Researcher: The target is a DUF2267 domain-containing protein from Alphaproteobacteria, with this sequence: MTVPMDYLYASRDFRRFLGSVKERAMLATNNQSYAVTRAVLHVFRSHLALRDVLVFAEILPPLLRVTFLEGLGAEHKPIAFPDRQTLLEEVKAVREPHNIAPDSAIDDVAEILRAEIGEATLRRVLGRMPQDAQAYWLAS

The starting design is a 66-residue minibinder: QVFPDPKNMTEADLQELGAMFEEFVREVPAGKYTRAEGLVVFLEILKKVFELEDAAYERRLAAAAQ

Backbone model:
Amino acid sequence: MTVPMDYLYASRDFRRFLGSVKERAMLATNNQSYAVTRAVLHVFRSHLALRDVLVFAEILPPLLRVTFLEGLGAEHKPIAFPDRQTLLEEVKAVREPHNIAPDSAIDDVAEILRAEIGEATLRRVLGRMPQDAQAYWLAS
Amino acid sequence: QVFPDPKNMTEADLQELGAMFEEFVREVPAGKYTRAEGLVVFLEILKKVFELEDAAYERRLAAAAQ
Repeated sequence: MTVPMDYLYASRDFRRFLGSVKERAMLATNNQSYAVTRAVLHVFRSHLALRDVLVFAEILPPLLRVTFLEGLGAEHKPIAFPDRQTLLEEVKAVREPHNIAPDSAIDDVAEILRAEIGEATLRRVLGRMPQDAQAYWLAS
Repeated sequence: QVFPDPKNMTEADLQELGAMFEEFVREVPAGKYTRAEGLVVFLEILKKVFELEDAAYERRLAAAAQ
């Protein structure tokens, strides 16, 4: 009796992603990497219309997608994107155990996400969204 | 690897994690979960794995600080 292969592959990809974020952001544990990753994803989500949330979710690897969508409900009310410094403050303010996001947190997670998904895929999907959504993930 | 190293876990940790995985591997083939539901449940299992890894790490640090 074993875990189905789909879940093993999803786990391997997720742990690789978190390991890369951990290394780049100089975090100590997978919990810290998970908490920082979740915070960066949820701050982004809080500034997207629901349609764009669902569109962005489609390109994420399975366990990043579950993380991105966690807690999304009918009460979702997006707020327009603020400046980068405010976005970073929002990331640091997410009340999640182990959230010790460094000043580089958005850039660190974005670097690893671009490597995982591919910049071309990200540009295609984000190109249908406000410019501030593109600026969150893409180097210019 | 999904599982933490058993050498770094207590017997209670191994029993708890084993029970979560046993339930999961029984219920998936039985059709209890859609794929989306299965991924949500599996993320909760992985979060538990991360907590157990943290506990083992903390025990190692405490032992080294004696």

Where do they meet?

Modeller: The binder's first helix lies against the target's N-terminal stretch, from Met1 to Tyr7. Its second helix crosses a largely hydrophobic target surface that includes Tyr7, Phe14, Pro62 and Val66, and reaches polar target residues such as Arg15, Asn30, Asn31 and Glu70. All structures and outcomes here are computed, and none is measured.

Researcher: What does the first round, F21Y in helix 1, do?

Modeller: Predicted affinity is about the same. Either ring rests on target Val3, so the added hydroxyl seems to offer little. Elsewhere, hydrogen bonds to target Arg15 and Tyr34 drop out. The starting sequence remains the working design.

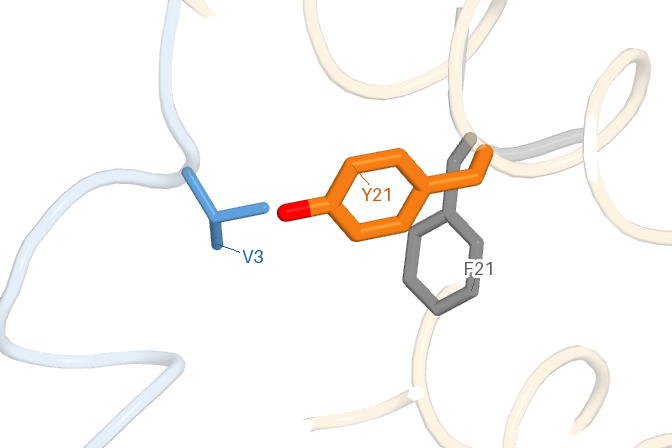
F21Y beside target Val3, with the old side chain gray, the new one orange and target residues blue. Here and below, any dashes link polar atoms that lie close in one sampled model; the discussion ignores those that don't recur across predictions.

Researcher: And F24D, a turn further along?

Modeller: Predicted affinity is far lower, and Phe24 stays. Its ring lies against target Tyr7, whereas the aspartate variant cannot be placed reliably on the target. A short, charged side chain probably both loses that aromatic packing and is costly to bury.

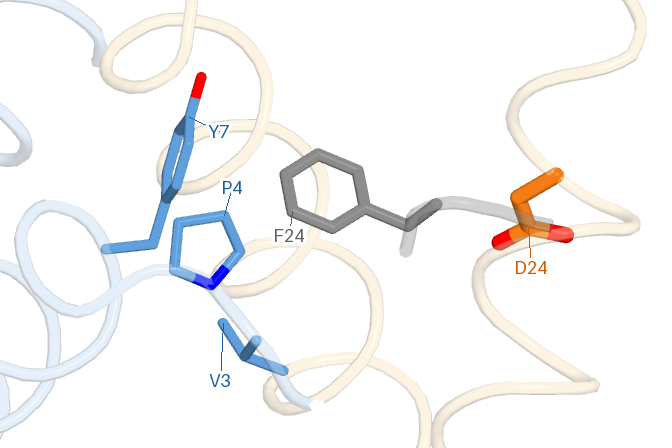
F24D overlaid on the earlier pose, with target Val3, Pro4 and Tyr7.

Researcher: What about D54E in helix 2?

Modeller: Predicted affinity is higher, and the substitution enters the working design. Binder Asp54 hydrogen-bonds to target Asn31, while glutamate bonds to and packs against target Thr29, Asn31 and His98. The extra methylene apparently lets the same charge reach further into this polar patch. Binder Tyr57 also gains contact with target Ala28.

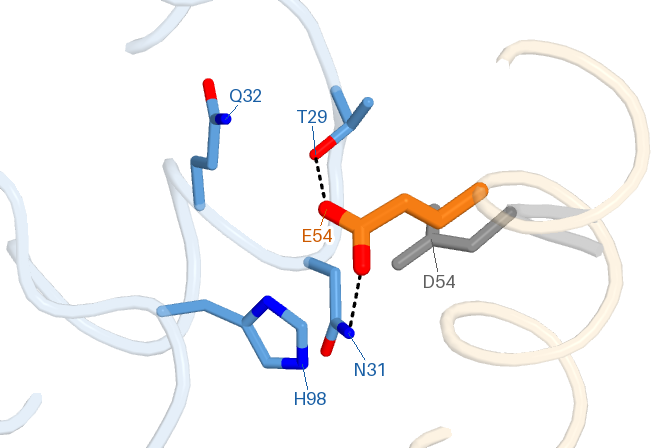
D54E with target Thr29, Asn31, Gln32 and His98.

Researcher: How does L46W, in the middle of that helix, compare?

Modeller: It leaves predicted affinity essentially unchanged. Binder Leu46 sits on target Ser11, and tryptophan extends to Arg15 as well. Other packing shifts, with binder Phe21 and Phe42 leaving target Val3 while Phe42 picks up target Leu63. Gains and losses may cancel, and leucine is retained.

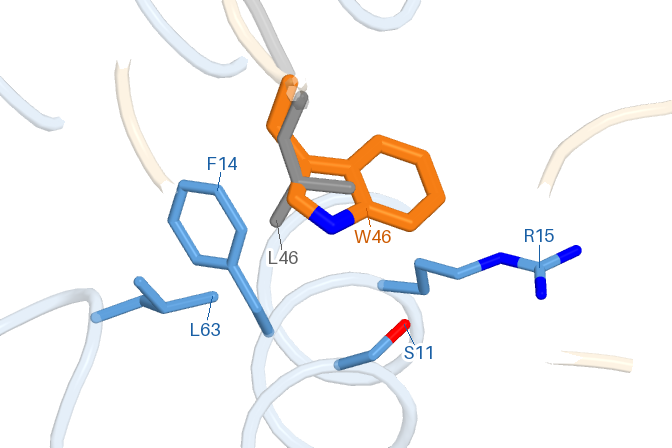
L46W among target Ser11, Phe14, Arg15 and Leu63.

Researcher: What happens with E53R, also in helix 2?

Modeller: Predicted affinity is much lower, so it is dropped. Binder Glu53 forms a salt bridge with target Arg15 and a hydrogen bond with target Asn30. No dependable arrangement emerges for the variant, but replacing an attractive pair with two positive charges is a likely cause.

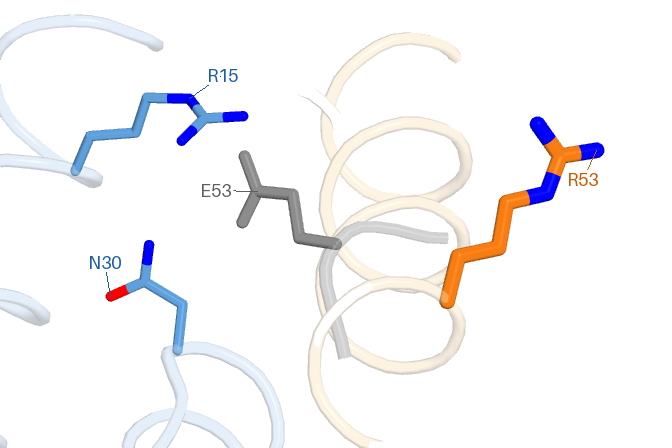
E53R superimposed on the earlier pose, near target Arg15 and Asn30.

Researcher: And L46M together with E53L?

Modeller: This pair also gives far lower predicted affinity, with no trustworthy model of the complex, and neither is kept. Leucine cannot make binder Glu53's salt bridge to target Arg15, which would fit the previous round. Methionine replaces the leucine on target Ser11 at the same time, though, so its share is unknown.

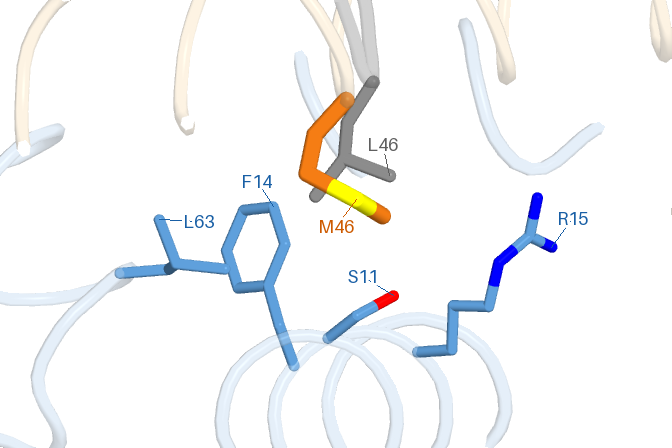
L46M laid onto the earlier pose, with target Ser11, Phe14, Arg15 and Leu63.

Researcher: What does E51H do on the same helix?

Modeller: Predicted affinity is far lower, and Glu51 stays. In the working design this glutamate only grazes target Asn31, yet the histidine variant has no reliable placement. The contacts don't explain so large an effect.

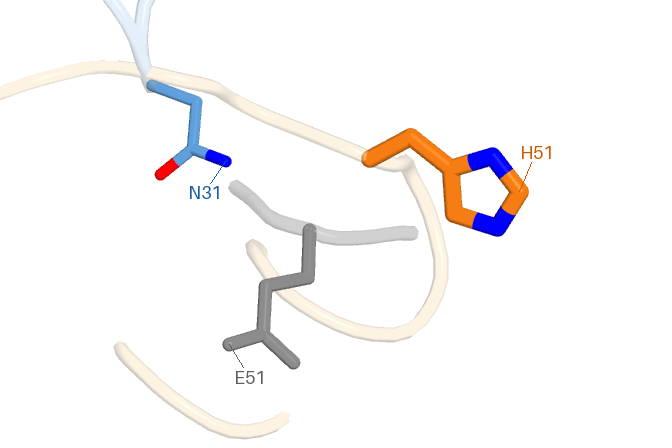
E51H overlaid on the earlier pose, beside target Asn31.

Researcher: How about F42H, earlier in helix 2?

Modeller: The result is lower predicted affinity, so it is set aside. Binder Phe42 nestles against target Val3, Tyr7 and Ser11. Histidine keeps the latter two but loses Val3, as does binder Val25, although binder Phe24 and Val28 gain contacts. The smaller, more polar ring probably suits this greasy patch less well.

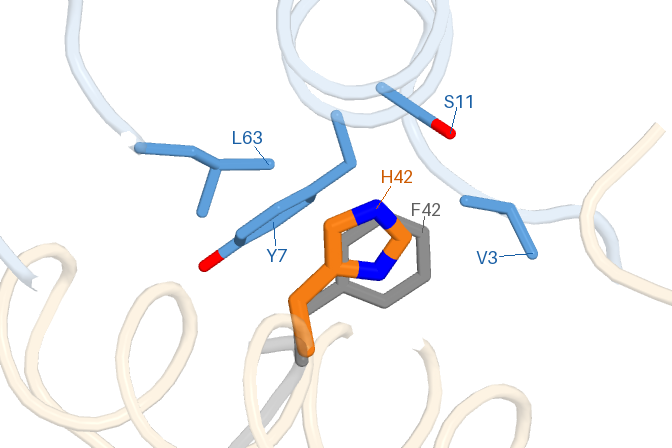
F42H among target Val3, Tyr7, Ser11 and Leu63.

Researcher: And Y57L, toward that helix's far end?

Modeller: Predicted affinity hardly moves. Binder Tyr57 lies on Ala28 and Thr29 in a target loop, which leucine only brushes, while binder Val28 gains contact with target Tyr7. The ring's packing seems dispensable, but the working design keeps it.

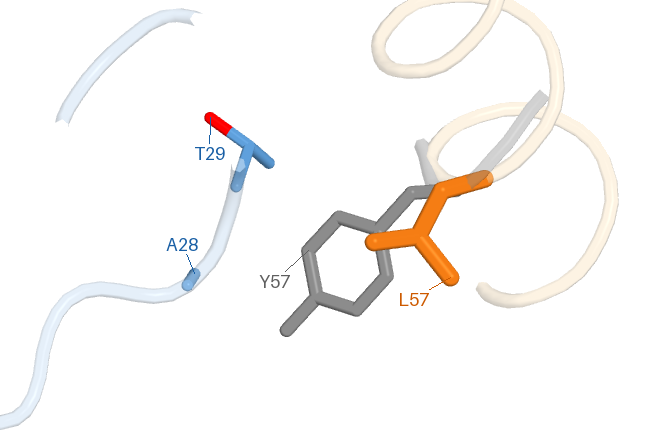
Y57L next to target Ala28 and Thr29.

Researcher: What comes of V2E in the binder's N-terminal loop?

Modeller: There is no real change in predicted affinity, and Val2 stays. Valine skims target Leu8, Ser11 and Arg15, while glutamate hydrogen-bonds to Ser11 and leans on it and Arg12. The new bond may only repay the cost of taking water away from a charged group.

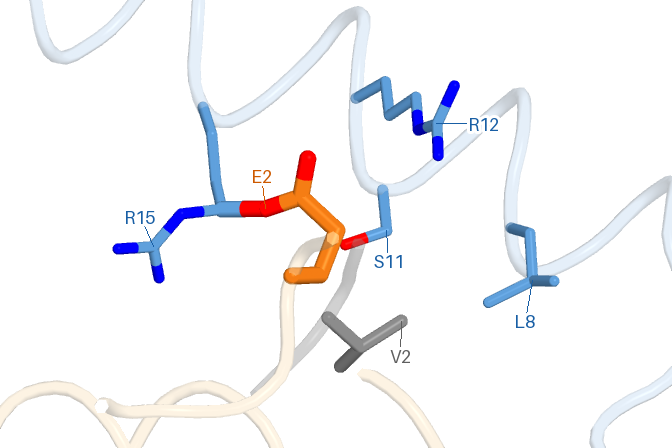
V2E with target Leu8, Ser11, Arg12 and Arg15.

Researcher: And E44D, back in helix 2?

Modeller: Predicted affinity stays level, so Glu44 remains. It sits near target Glu70, and the shorter aspartate still leaves a negative charge there. Any repulsion presumably persists.

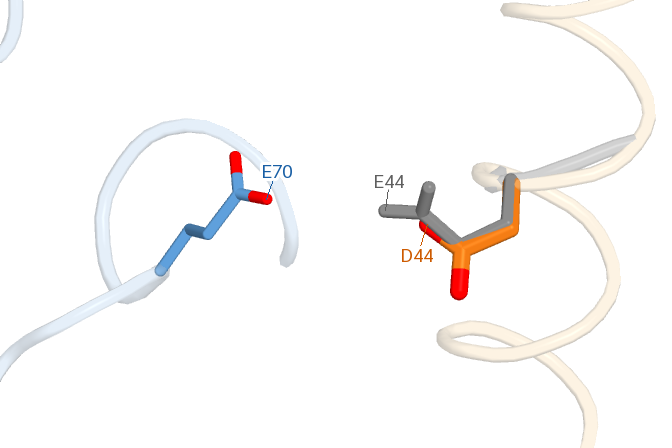
E44D beside target Glu70.

Researcher: How does F42Y fare?

Modeller: Predicted affinity is similar, and Phe42 is retained. Tyrosine preserves the packing with target Val3, Tyr7 and Ser11, though binder Leu39 loses target Leu63. Set beside histidine, this suggests that the position prefers a six-membered aromatic ring and tolerates a hydroxyl.

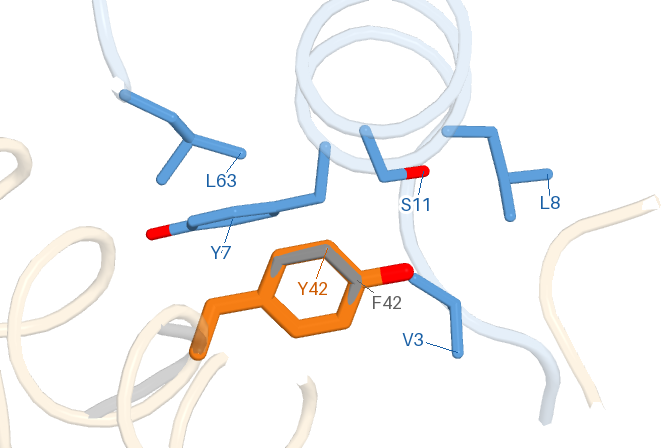
F42Y among target Val3, Tyr7, Leu8, Ser11 and Leu63.

Researcher: What about F50L with E58Y, both in helix 2?

Modeller: Together they give higher predicted affinity, and both join the working design. Binder Phe50 contacts target Phe14, Arg15, Leu18, Asn30, Asn31 and Tyr34, and leucine keeps Asn30, Asn31 and Tyr34. Binder Glu58 has no lasting partner, whereas tyrosine hydrogen-bonds to target Gln32. That bond may help, or leucine may fit more comfortably, but neither substitution appears alone to settle it.

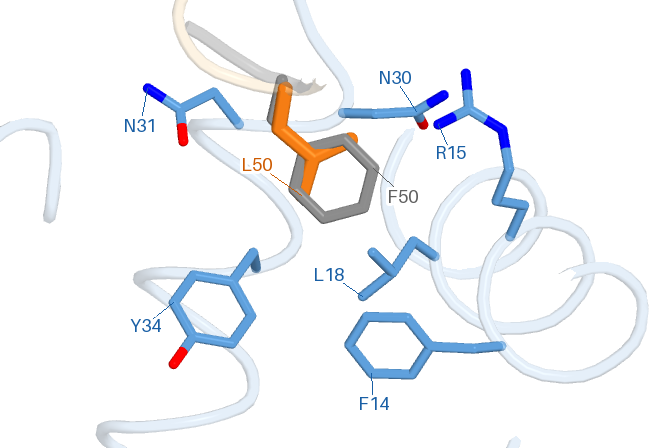
F50L with target Phe14, Arg15, Leu18, Asn30, Asn31 and Tyr34.

Researcher: And R26E in helix 1, combined with E54D?

Modeller: Predicted affinity is lower, and both are discarded. Binder position 26 loses its faint touch on target Met1. Binder Asp54 still hydrogen-bonds to target Thr29, but gives up the bond to Asn31 and all contact with His98. Shorter reach would agree with the D54E round, although R26E may contribute.

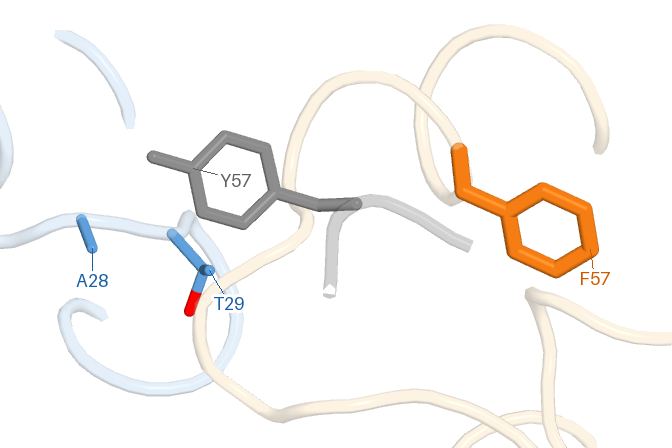
Y57F overlaid on the earlier pose, with target Ala28 and Thr29.



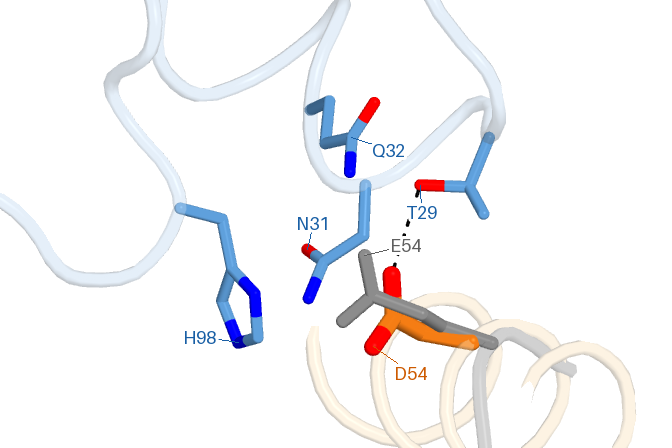
E54D with target Thr29, Asn31, Gln32 and His98.

Researcher: Just before that pair comes E51S with Y57F, made from the same working design. What does it give?

Modeller: Predicted affinity is far lower, and neither is carried forward. Binder Glu51 only brushes target Asn31, Tyr57 rests on target Ala28 and Thr29, and the variant's placement is too uncertain to read. Since Y57L is tolerated and E51H is not, losing Glu51 is the likelier cause, though the pair cannot prove it.

Researcher: What does P29N in helix 1 do?

Modeller: Predicted affinity is higher, so the working design takes it. Binder Pro29 makes no persistent contact, and asparagine just reaches target Met1. Elsewhere, binder Val2 settles on target Leu8 and binder Phe42 on target Leu63. The benefit may be indirect, with removal of a rigid proline letting the backbone adjust.

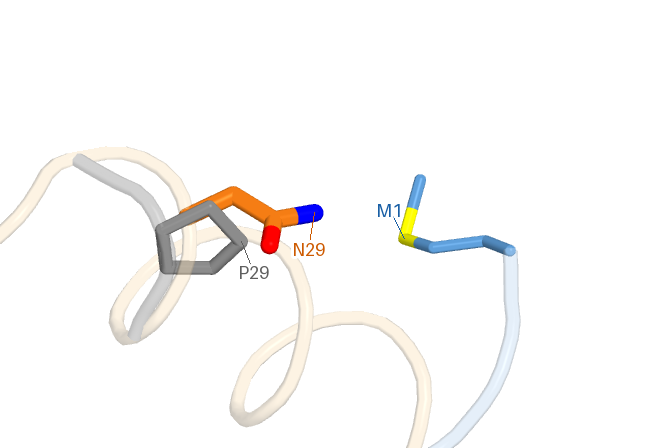
P29N near target Met1.

Researcher: And V2G with E54L?

Modeller: Predicted affinity is much lower, and neither is kept. No reliable complex emerges. Glycine lacks the side chain that meets target Leu8, and leucine cannot reproduce binder Glu54's hydrogen bonds to target Thr29 and Asn31. Either loss could matter.

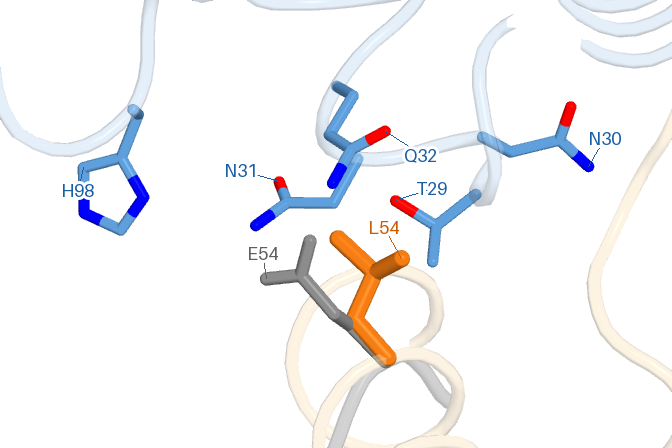
E54L laid onto the earlier pose, with target Thr29, Asn30, Asn31, Gln32 and His98.

Researcher: What about E54I alone?

Modeller: It gives far lower predicted affinity, so Glu54 stays. The variant again lacks a dependable placement. Isoleucine's side chain cannot hydrogen-bond to target Thr29 or Asn31, which suggests that this patch needs a polar partner.

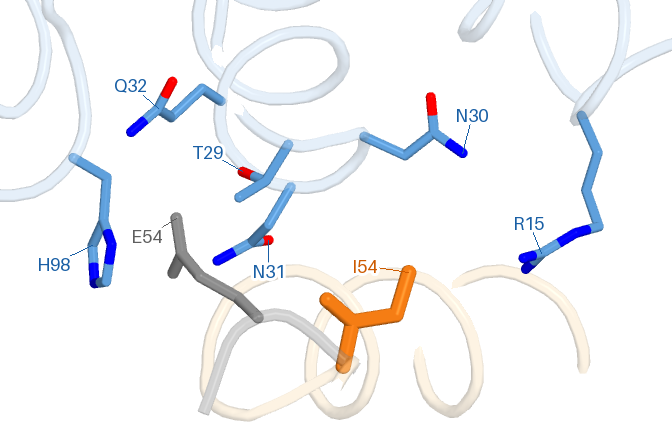
E54I superimposed on the earlier pose, near target Thr29, Asn31 and His98.

Researcher: Which design is best overall?

Modeller: The one carrying P29N, F50L, D54E and E58Y, with far higher predicted affinity than the start and a confidently modelled interface: QVFPDPKNMTEADLQELGAMFEEFVREVNAGKYTRAEGLVVFLEILKKVLELEEAAYYRRLAAAAQ

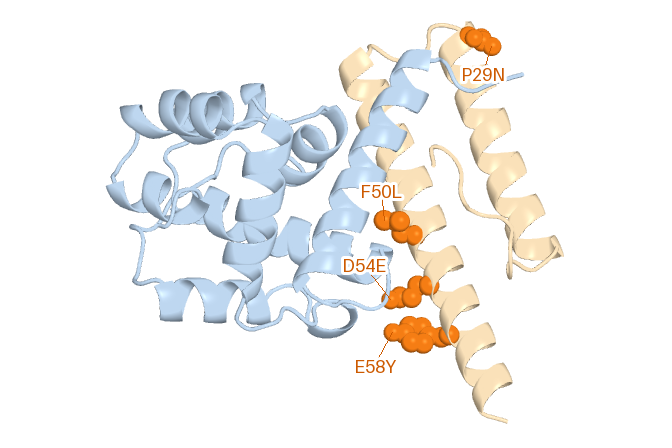
The final complex, with the target pale blue, the binder pale orange and side chains that differ from the start as orange spheres.

Researcher: So what does this target want from a binder?

Modeller: The predictions favor hydrophobic packing flanked by specific polar partners. Binder Phe24 and a phenylalanine or tyrosine at 42 cover the region around target Tyr7, while binder leucines 39, 43, 46 and 50 extend the packing along helix 2. At the polar end, they favor binder Glu53 opposite target Arg15 and Glu54 reaching target Thr29 and Asn31. Binder Glu51 is worth preserving despite its slight contact. Binder Leu50 and Tyr58 are favored as a pair, as is asparagine over proline at 29.

They disfavor aspartate at binder position 24, histidine at 42 or 51, a positive charge at 53, and a shorter or hydrophobic side chain at 54. Extra contacts alone, as with binder Trp46 or Glu2, need not bring higher predicted affinity.